The target is a helix-turn-helix protein from Bacteroidota.

Target sequence: MANKSEEILYREMSEIDYLLILHIKELRIKKGITQLQLSQKMKLADGFVSKVETLSERAKYSIRHLPLLAKVLGVEIKDVIPSKSATYDLVVLTLRKTNKINNDGSISVKKVVEVINIEPANQLES

Starting minibinder sequence: MTLDEFVEEGKELVKKAPEKYQKLYSSLLNNIKANGLKFFAEEYEQIAENNLSYLGKLKEKDPAAERFLELTIEFLKEKRQ

Here is the predicted structure of the unmutated complex.
């Protein structure tokens, strides 16, 4: 029986914004910093980093956040920039939003969002 | 393994997966065929890993879906070398 909480969503966004979100998430985890801690250290709303990393929200990092991220994460600003170059202007993400599955198999009230596909937005294929 | 061999084996595994996931996994397979070796190989590998982790947490297991995702990860890792 299908899980009724499962929702398929699509999000169009710039590839560079997507890569930046992934890069900062990786840096945050490597530094052992929670989403809440990063939001607080940046002096932003408690849920800011969570909304950015969820991808199903429209939130993203802006240019003014880059020096804040460098300072809080203890890296140079060049290290905040993703090492992978964007190939496309826009991509379409396919997202699956479901209730979290606890380790015992029970269904949490918490939602998780996973990227289950990515493809270039059609107009920029070279 | 060649891209064509991966695609054919992948299609057979997807057919055995639950119907609601067949279109999704077929789309992932087709995108890997069209784009993944040049542009999104690392992303598709991570996507497959995320899906495999999700399936591994479910009480009811789907060996065909898990095998498809494992095959996908192995193929993409091989081609990145």
């Amino acid at each position: 029986m299908a899980n009724k909480s499962e929702e398929i969503l699509y999000r169009e966004m710039s590839e560079i914004d997507y890569l930046l979100i992934l890069h900062i998430k990786e840096l945050r985890i490597k530094k052992g910093i929670t989403q809440l801690q990063l939001s607080q250290k940046m002096k932003l709303a408690d849920g800011f980093v969570s909304k950015v990393e969820t991808l199903s929200e429209r939130a993203k990092y802006s240019i003014r956040h880059l020096p804040l991220l460098a300072k809080v994460l203890g890296v140079e600003i060049k290290d905040v920039i993703p090492s992978k170059s964007a190939t496309y202007d826009l991509v379409v993400l396919t997202l699956r939003k479901t209730n979290k599955i606890n380790n015992d198999g029970s269904i949490s009230v918490k939602k998780v969002v996973e990227v289950i596909n990515i493809e270039p937005a059609n107009q920029l294929e070279s | 393994m060649t891209l064509d061999e991966f695609v054919e084996e992948g299609k057979e595994l997807v057919k055995k997966a639950p119907e609601k996931y067949q279109k999704l996994y077929s789309s992932l397979l087709n995108n890997i065929k069209a784009n993944g070796l040049k542009f999104f190989a690392e992303e598709y590998e991570q996507i497959a890993e995320n899906n495999l982790s999700y399936l591994g947490k479910l009480k009811e297991k789907d060996p065909a879906a898990e095998r498809f995702l494992e095959l996908t990860i192995e193929f993409l890792k091989e081609k990145r070398q």

All structures and binding outcomes here are computed predictions, not measurements.

Round 1 tests F40W/K57R on the binder. Loop residue F40 lies against target Y88, V91 and I118 through P120, while K57, in helix 3, touches target I101. Predicted affinity increases relative to the start, making this variant the current lead. W40 keeps those contacts and adds a hydrogen bond to target E15, which phenylalanine's ring cannot donate. R57 adds a salt bridge to target E114, and binder N50 and N51 gain hydrogen bonds to the target backbone. Either edit could be responsible.

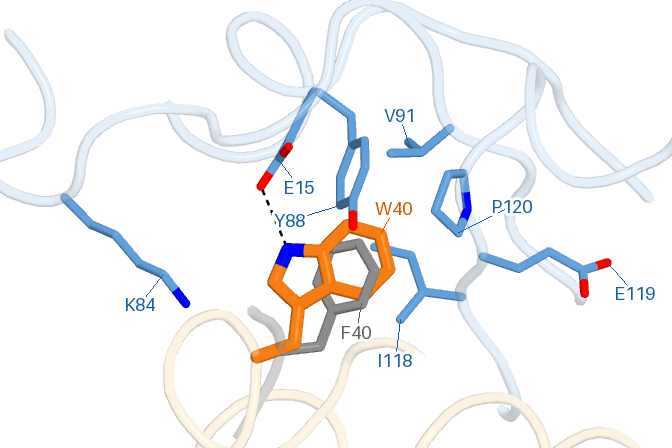
F40W, with the old side chain gray, the new one orange, and target residues including E15, Y88 and I118 blue. Here and below, any dashes link polar atoms that lie close in one sampled model; the text follows the consensus of the predictions, so the two can differ.

Round 2 tests N35F/Y54H. N35, in helix 2, hydrogen-bonds to target Y88; Y54, in helix 3, bonds to target E6 and rests on R96. Modelled binding improves, and both edits are kept. F35 lies against target Y88, P120 and Q123, while H54 retains only the R96 contact. Burying an aromatic ring may outweigh the lost hydrogen bonds.

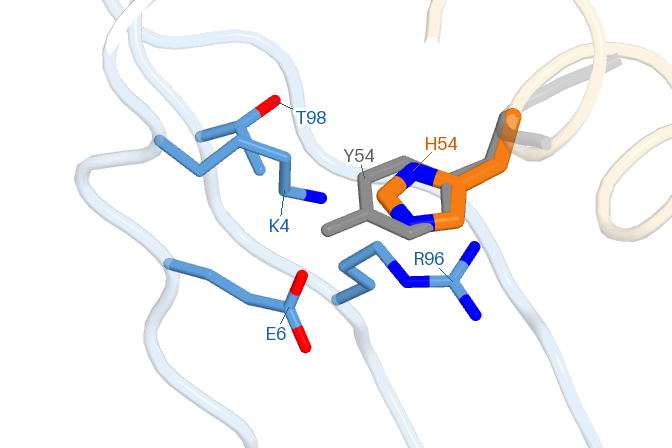
Y54H beside target E6, R96 and T98.

Round 3 tests L28Y/I47V. L28, in helix 2, grazes target N117, and I47, in helix 3, covers the target strand from V115 to I118. If these edits are introduced, binding is expected to weaken sharply, so the current lead stays. Both positions keep their partners, leaving the drop unexplained by contacts.

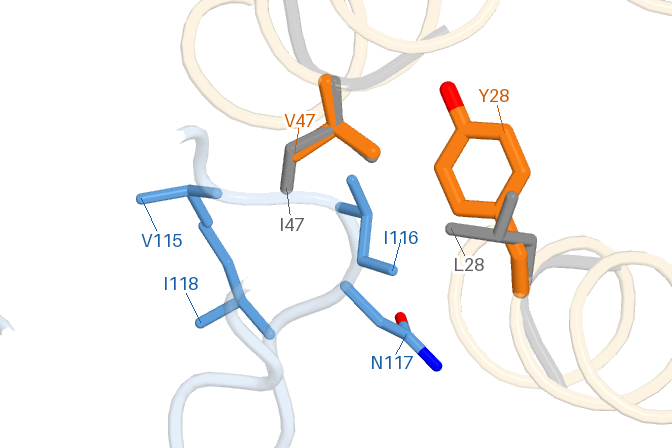
I47V and L28Y along target V115 to I118.

Round 4 tests L28V/R57A. L28 only brushes target N117, while R57 pairs with target E114. Per the model, the edits probably impair recognition severely, and they are dropped. V28 settles against N117, but A57 has no lasting partner. The lost salt bridge is a plausible cause, as is valine's poorer fit to a helix.

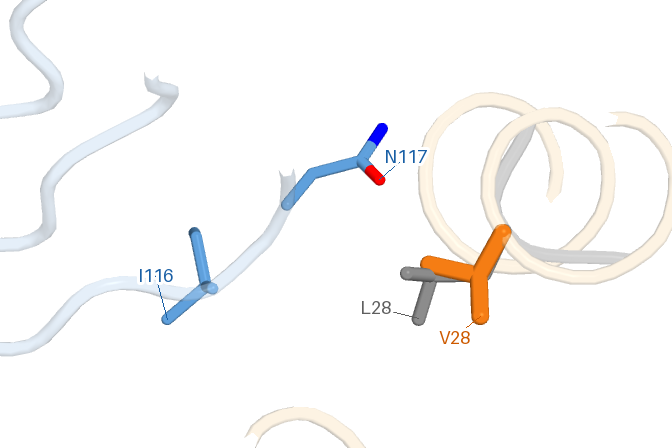
L28V near target I116 and N117.

Round 5 tests N50G/K59Q. N50, in helix 3, touches target E114 and hydrogen-bonds to the V115 backbone; loop residue K59 touches target M1. Put simply, the variant is predicted to stick less tightly, and it is set aside. G50 hardly reaches E114, Q59 makes no stable contact, and binder N51 loses its bond to the target I116 backbone. Glycine probably loosens the hold on this strand.

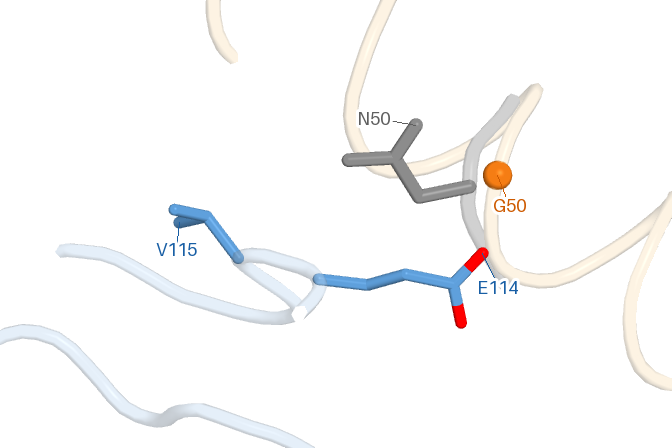
N50G beside target E114 and V115.

Round 6 tests L24F/H54Y. L24, in helix 2, rests on target I116, and H54 on target R96. Computed affinity roughly matches the current lead, which is retained. Both contacts persist and Y54 regains its bond to target E6, but binder S27 and F35 lose contacts with target N117 and Q123, respectively. These changes may cancel. The result also hints that N35F mattered more than Y54H in round 2.

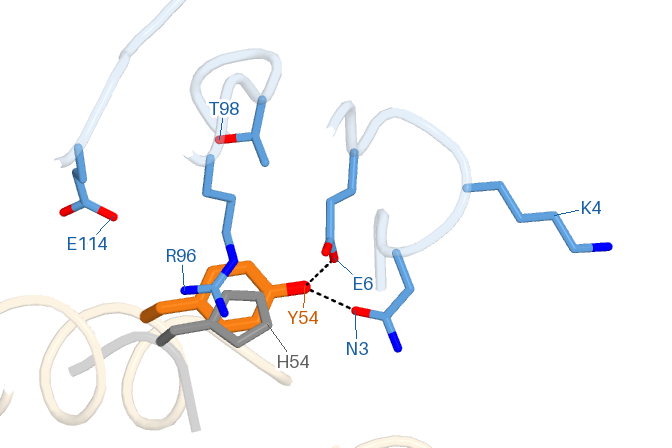
H54Y among target E6, R96 and T98.

Round 7 tests L24F/W40F. L24 touches target I116, while W40 bonds to target E15 and sits among Y88, V91 and I118. Predicted binding worsens greatly, and the pair is discarded. No reliable bound arrangement emerges, so new contacts cannot be read. Since L24F is tolerated in round 6, suspicion falls on losing tryptophan's larger ring and hydrogen-bond donor.

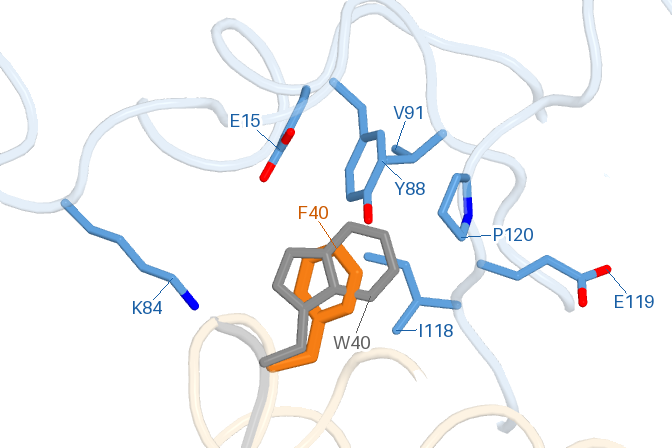
W40F with target E15, Y88, V91 and I118.

Round 8 tests L28P/L58R. L28 skims target N117, and L58, in helix 3, has no consistent partner. With these edits, binding is expected to become much weaker, and neither is kept. The binder cannot be placed with confidence. Proline lacks the backbone NH that a helix needs and may distort helix 2, though R58 could also contribute.

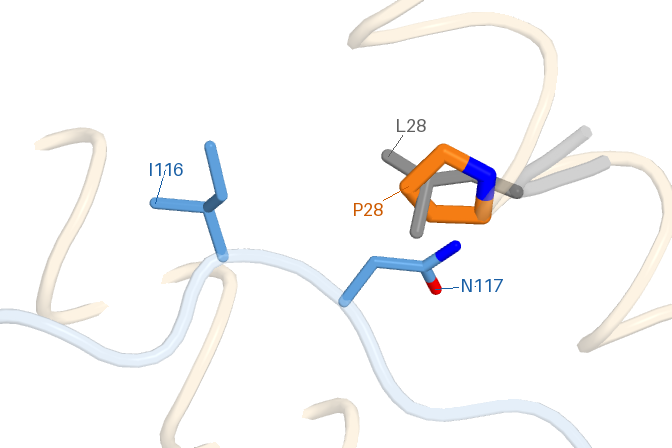
L28P near target I116 and N117.

Round 9 tests E43L/L58Y, both in helix 3. E43 forms a salt bridge with target K84, while L58 lacks a firm contact. Per the model, the pair probably enhances recognition, and it joins the current lead. L43 trades the salt bridge for packing against target Y18. Y58 lies over target T98, N99 and I101, hydrogen-bonding to T98 and the N99 backbone, and binder H54 gains a bond to target R96. Both edits may help: tyrosine offers a ring and a hydroxyl, and leucine removes a negative charge that sits near target E15 in the starting design.

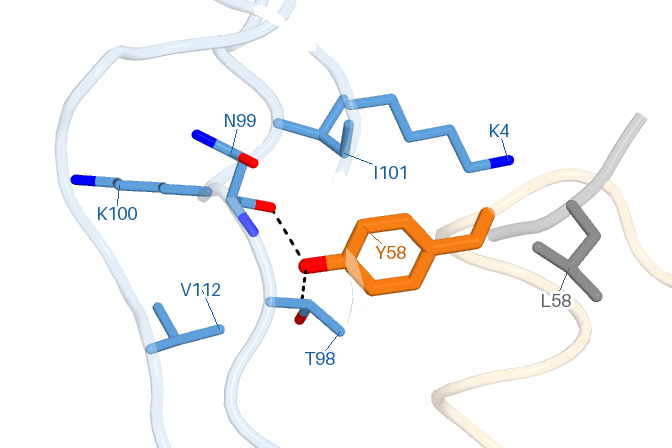
L58Y by target T98, N99 and I101, with the old binder laid onto the new pose.

Round 10 tests L28W/F39E. L28 now rests on target N117; loop residue F39 touches target T87 and bonds through its backbone to target K84. Put simply, this binder is predicted to stick far less tightly, and the current lead stands. W28 hydrogen-bonds to N117, but E39 scarcely reaches either partner. Binder L24 leaves target I116, and binder N31 loses its bond to target E119. Extra bulk may shift helix 2, while glutamate probably replaces the ring's packing poorly.

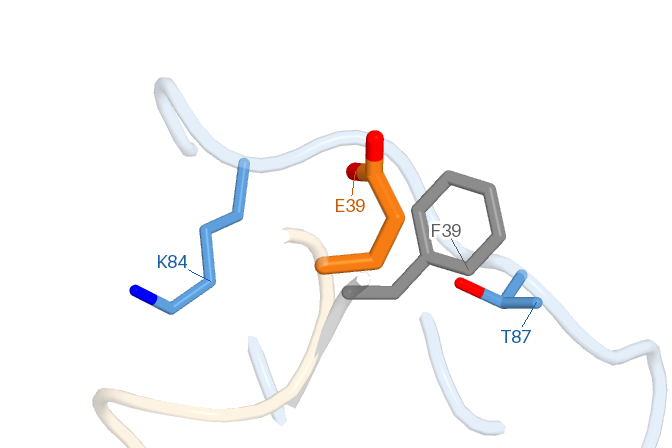
F39E beside target K84 and T87.

Round 11 tests F35D/Y44H. F35 lies on target P120; Y44, in helix 3, presses on target I118 and hydrogen-bonds to its backbone. Predicted affinity falls far below the current lead, which stays. D35 disengages, H44 only grazes I118, and binder N31 again loses target E119. Both replacements are shorter and more polar, which probably suits these nonpolar partners badly.

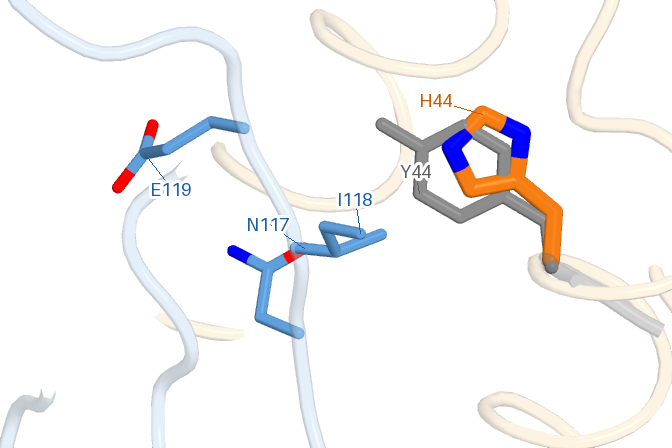
Y44H along target N117, I118 and E119.

Round 12 tests N31L/Y44V. N31, in helix 2, hydrogen-bonds to target N117 and E119 and, like Y44, to the target I118 backbone. Modelled binding worsens steeply, and the edits are dropped. The complex is too uncertain to inspect, but neither new side chain can hydrogen-bond, so the strand likely loses its polar partners.

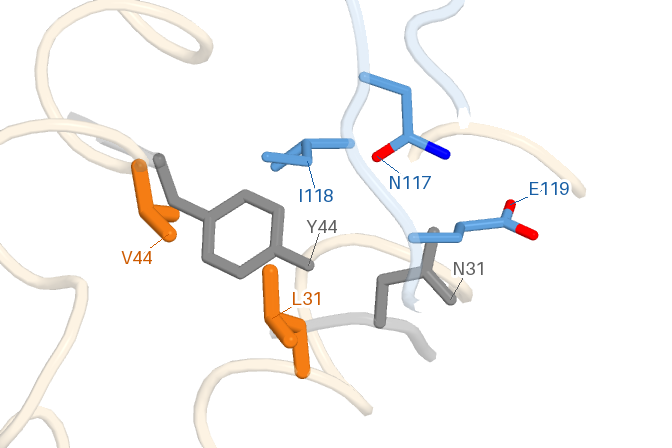
N31L and Y44V with target N117 to E119.

Round 13 tests N50K/R57K. N50 bonds to the target V115 backbone, and R57 pairs with target E114. If both become lysine, binding is expected to weaken greatly, so the current lead remains. No dependable pose results. Lysine may be too long and flexible to replace N50, and at 57 it keeps the charge but lacks arginine's forked hydrogen-bonding group.

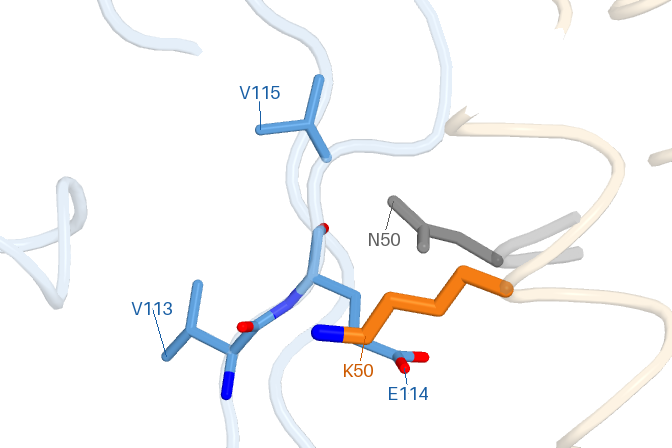
N50K near target E114 and V115, with the variant laid onto the earlier pose.

Round 14 tests Y21A/Y58V. Y21, in helix 2, lightly touches target R96, while Y58 engages target T98, N99 and I101. Per the model, these edits probably impair recognition badly, and neither is retained. The binder's placement is uncertain. Y58 has more interface to lose, although Y21 might support the binder's own fold.

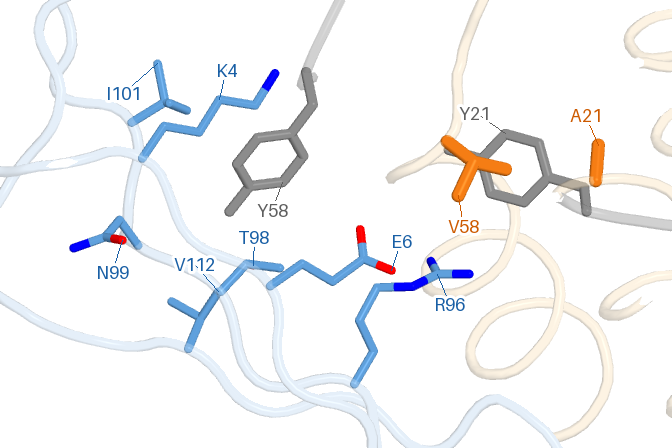
Y58V and Y21A near target R96, T98 and I101, overlaid on the earlier pose.

Round 15 tests L28H/W40I. L28 rests on target N117, and W40 spans the target patch around E15, Y88 and I118. Put simply, the variant is predicted to hold on much less tightly, and it is set aside. H28 bonds to the target I116 backbone, and binder L24 and Y44 gain contacts with target N117. However, I40 has no steady partner, and binder N31 loses target E119. Isoleucine is probably too small for the patch, consistent with round 7.

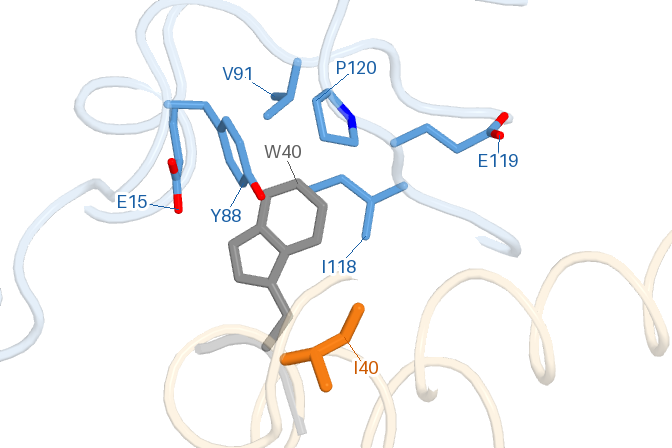
W40I with target E15, Y88, V91 and I118.

Round 16 tests F35D/Y58S. F35 covers target P120, and Y58 covers target T98, N99 and I101. Computed affinity drops far below the current lead, and the pair is discarded. There is no trustworthy pose to examine, but replacing both rings with small polar groups probably strips packing from separate parts of the interface.

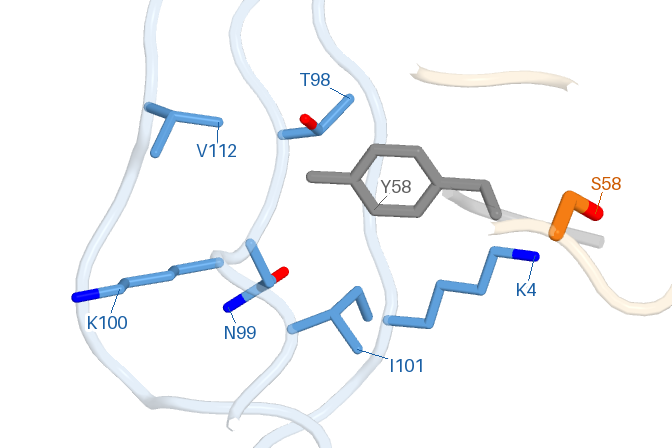
Y58S by target T98, N99 and I101, overlaid on the earlier pose.

The best design overall comes from round 9. It carries N35F/F40W/E43L/Y54H/K57R/L58Y and is predicted to bind far better than the start.

Final sequence: MTLDEFVEEGKELVKKAPEKYQKLYSSLLNNIKAFGLKFWAELYEQIAENNLSHLGRYKEKDPAAERFLELTIEFLKEKRQ

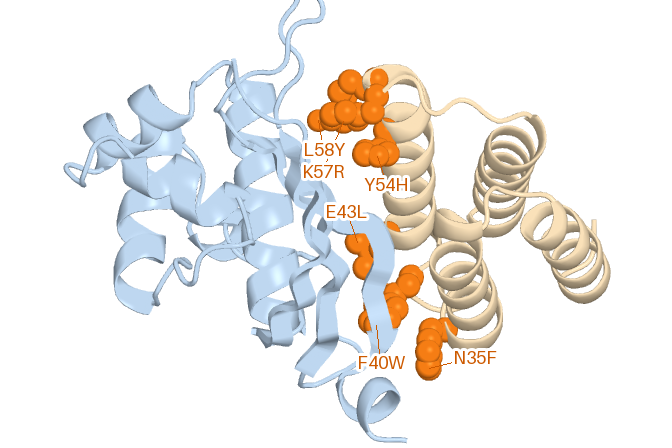
The final complex, with the target pale blue, the binder pale orange, and side chains that differ from the start as orange spheres.

The predictions favor a binder that follows the target strand from E114 to P120, with hydrogen bonds to its backbone from binder N31, Y44, N50 and N51, nonpolar packing from I47, and a salt bridge from R57. Around that strand they favor large aromatics: W40 between target E15, Y88 and I118, F35 on target P120, F39 on target T87, and Y58 at target T98 and N99. Leucine appears to suit binder position 43, facing target Y18, while positions 24 and 54 show some latitude.

The predictions argue against shrinking those aromatics, placing acids at binder positions 35 or 39, or removing the side chains that bond to the strand. Every variant that replaces binder L28 also fares far worse, despite its modest contact. Because all edits come in pairs, these preferences for single positions remain inferences.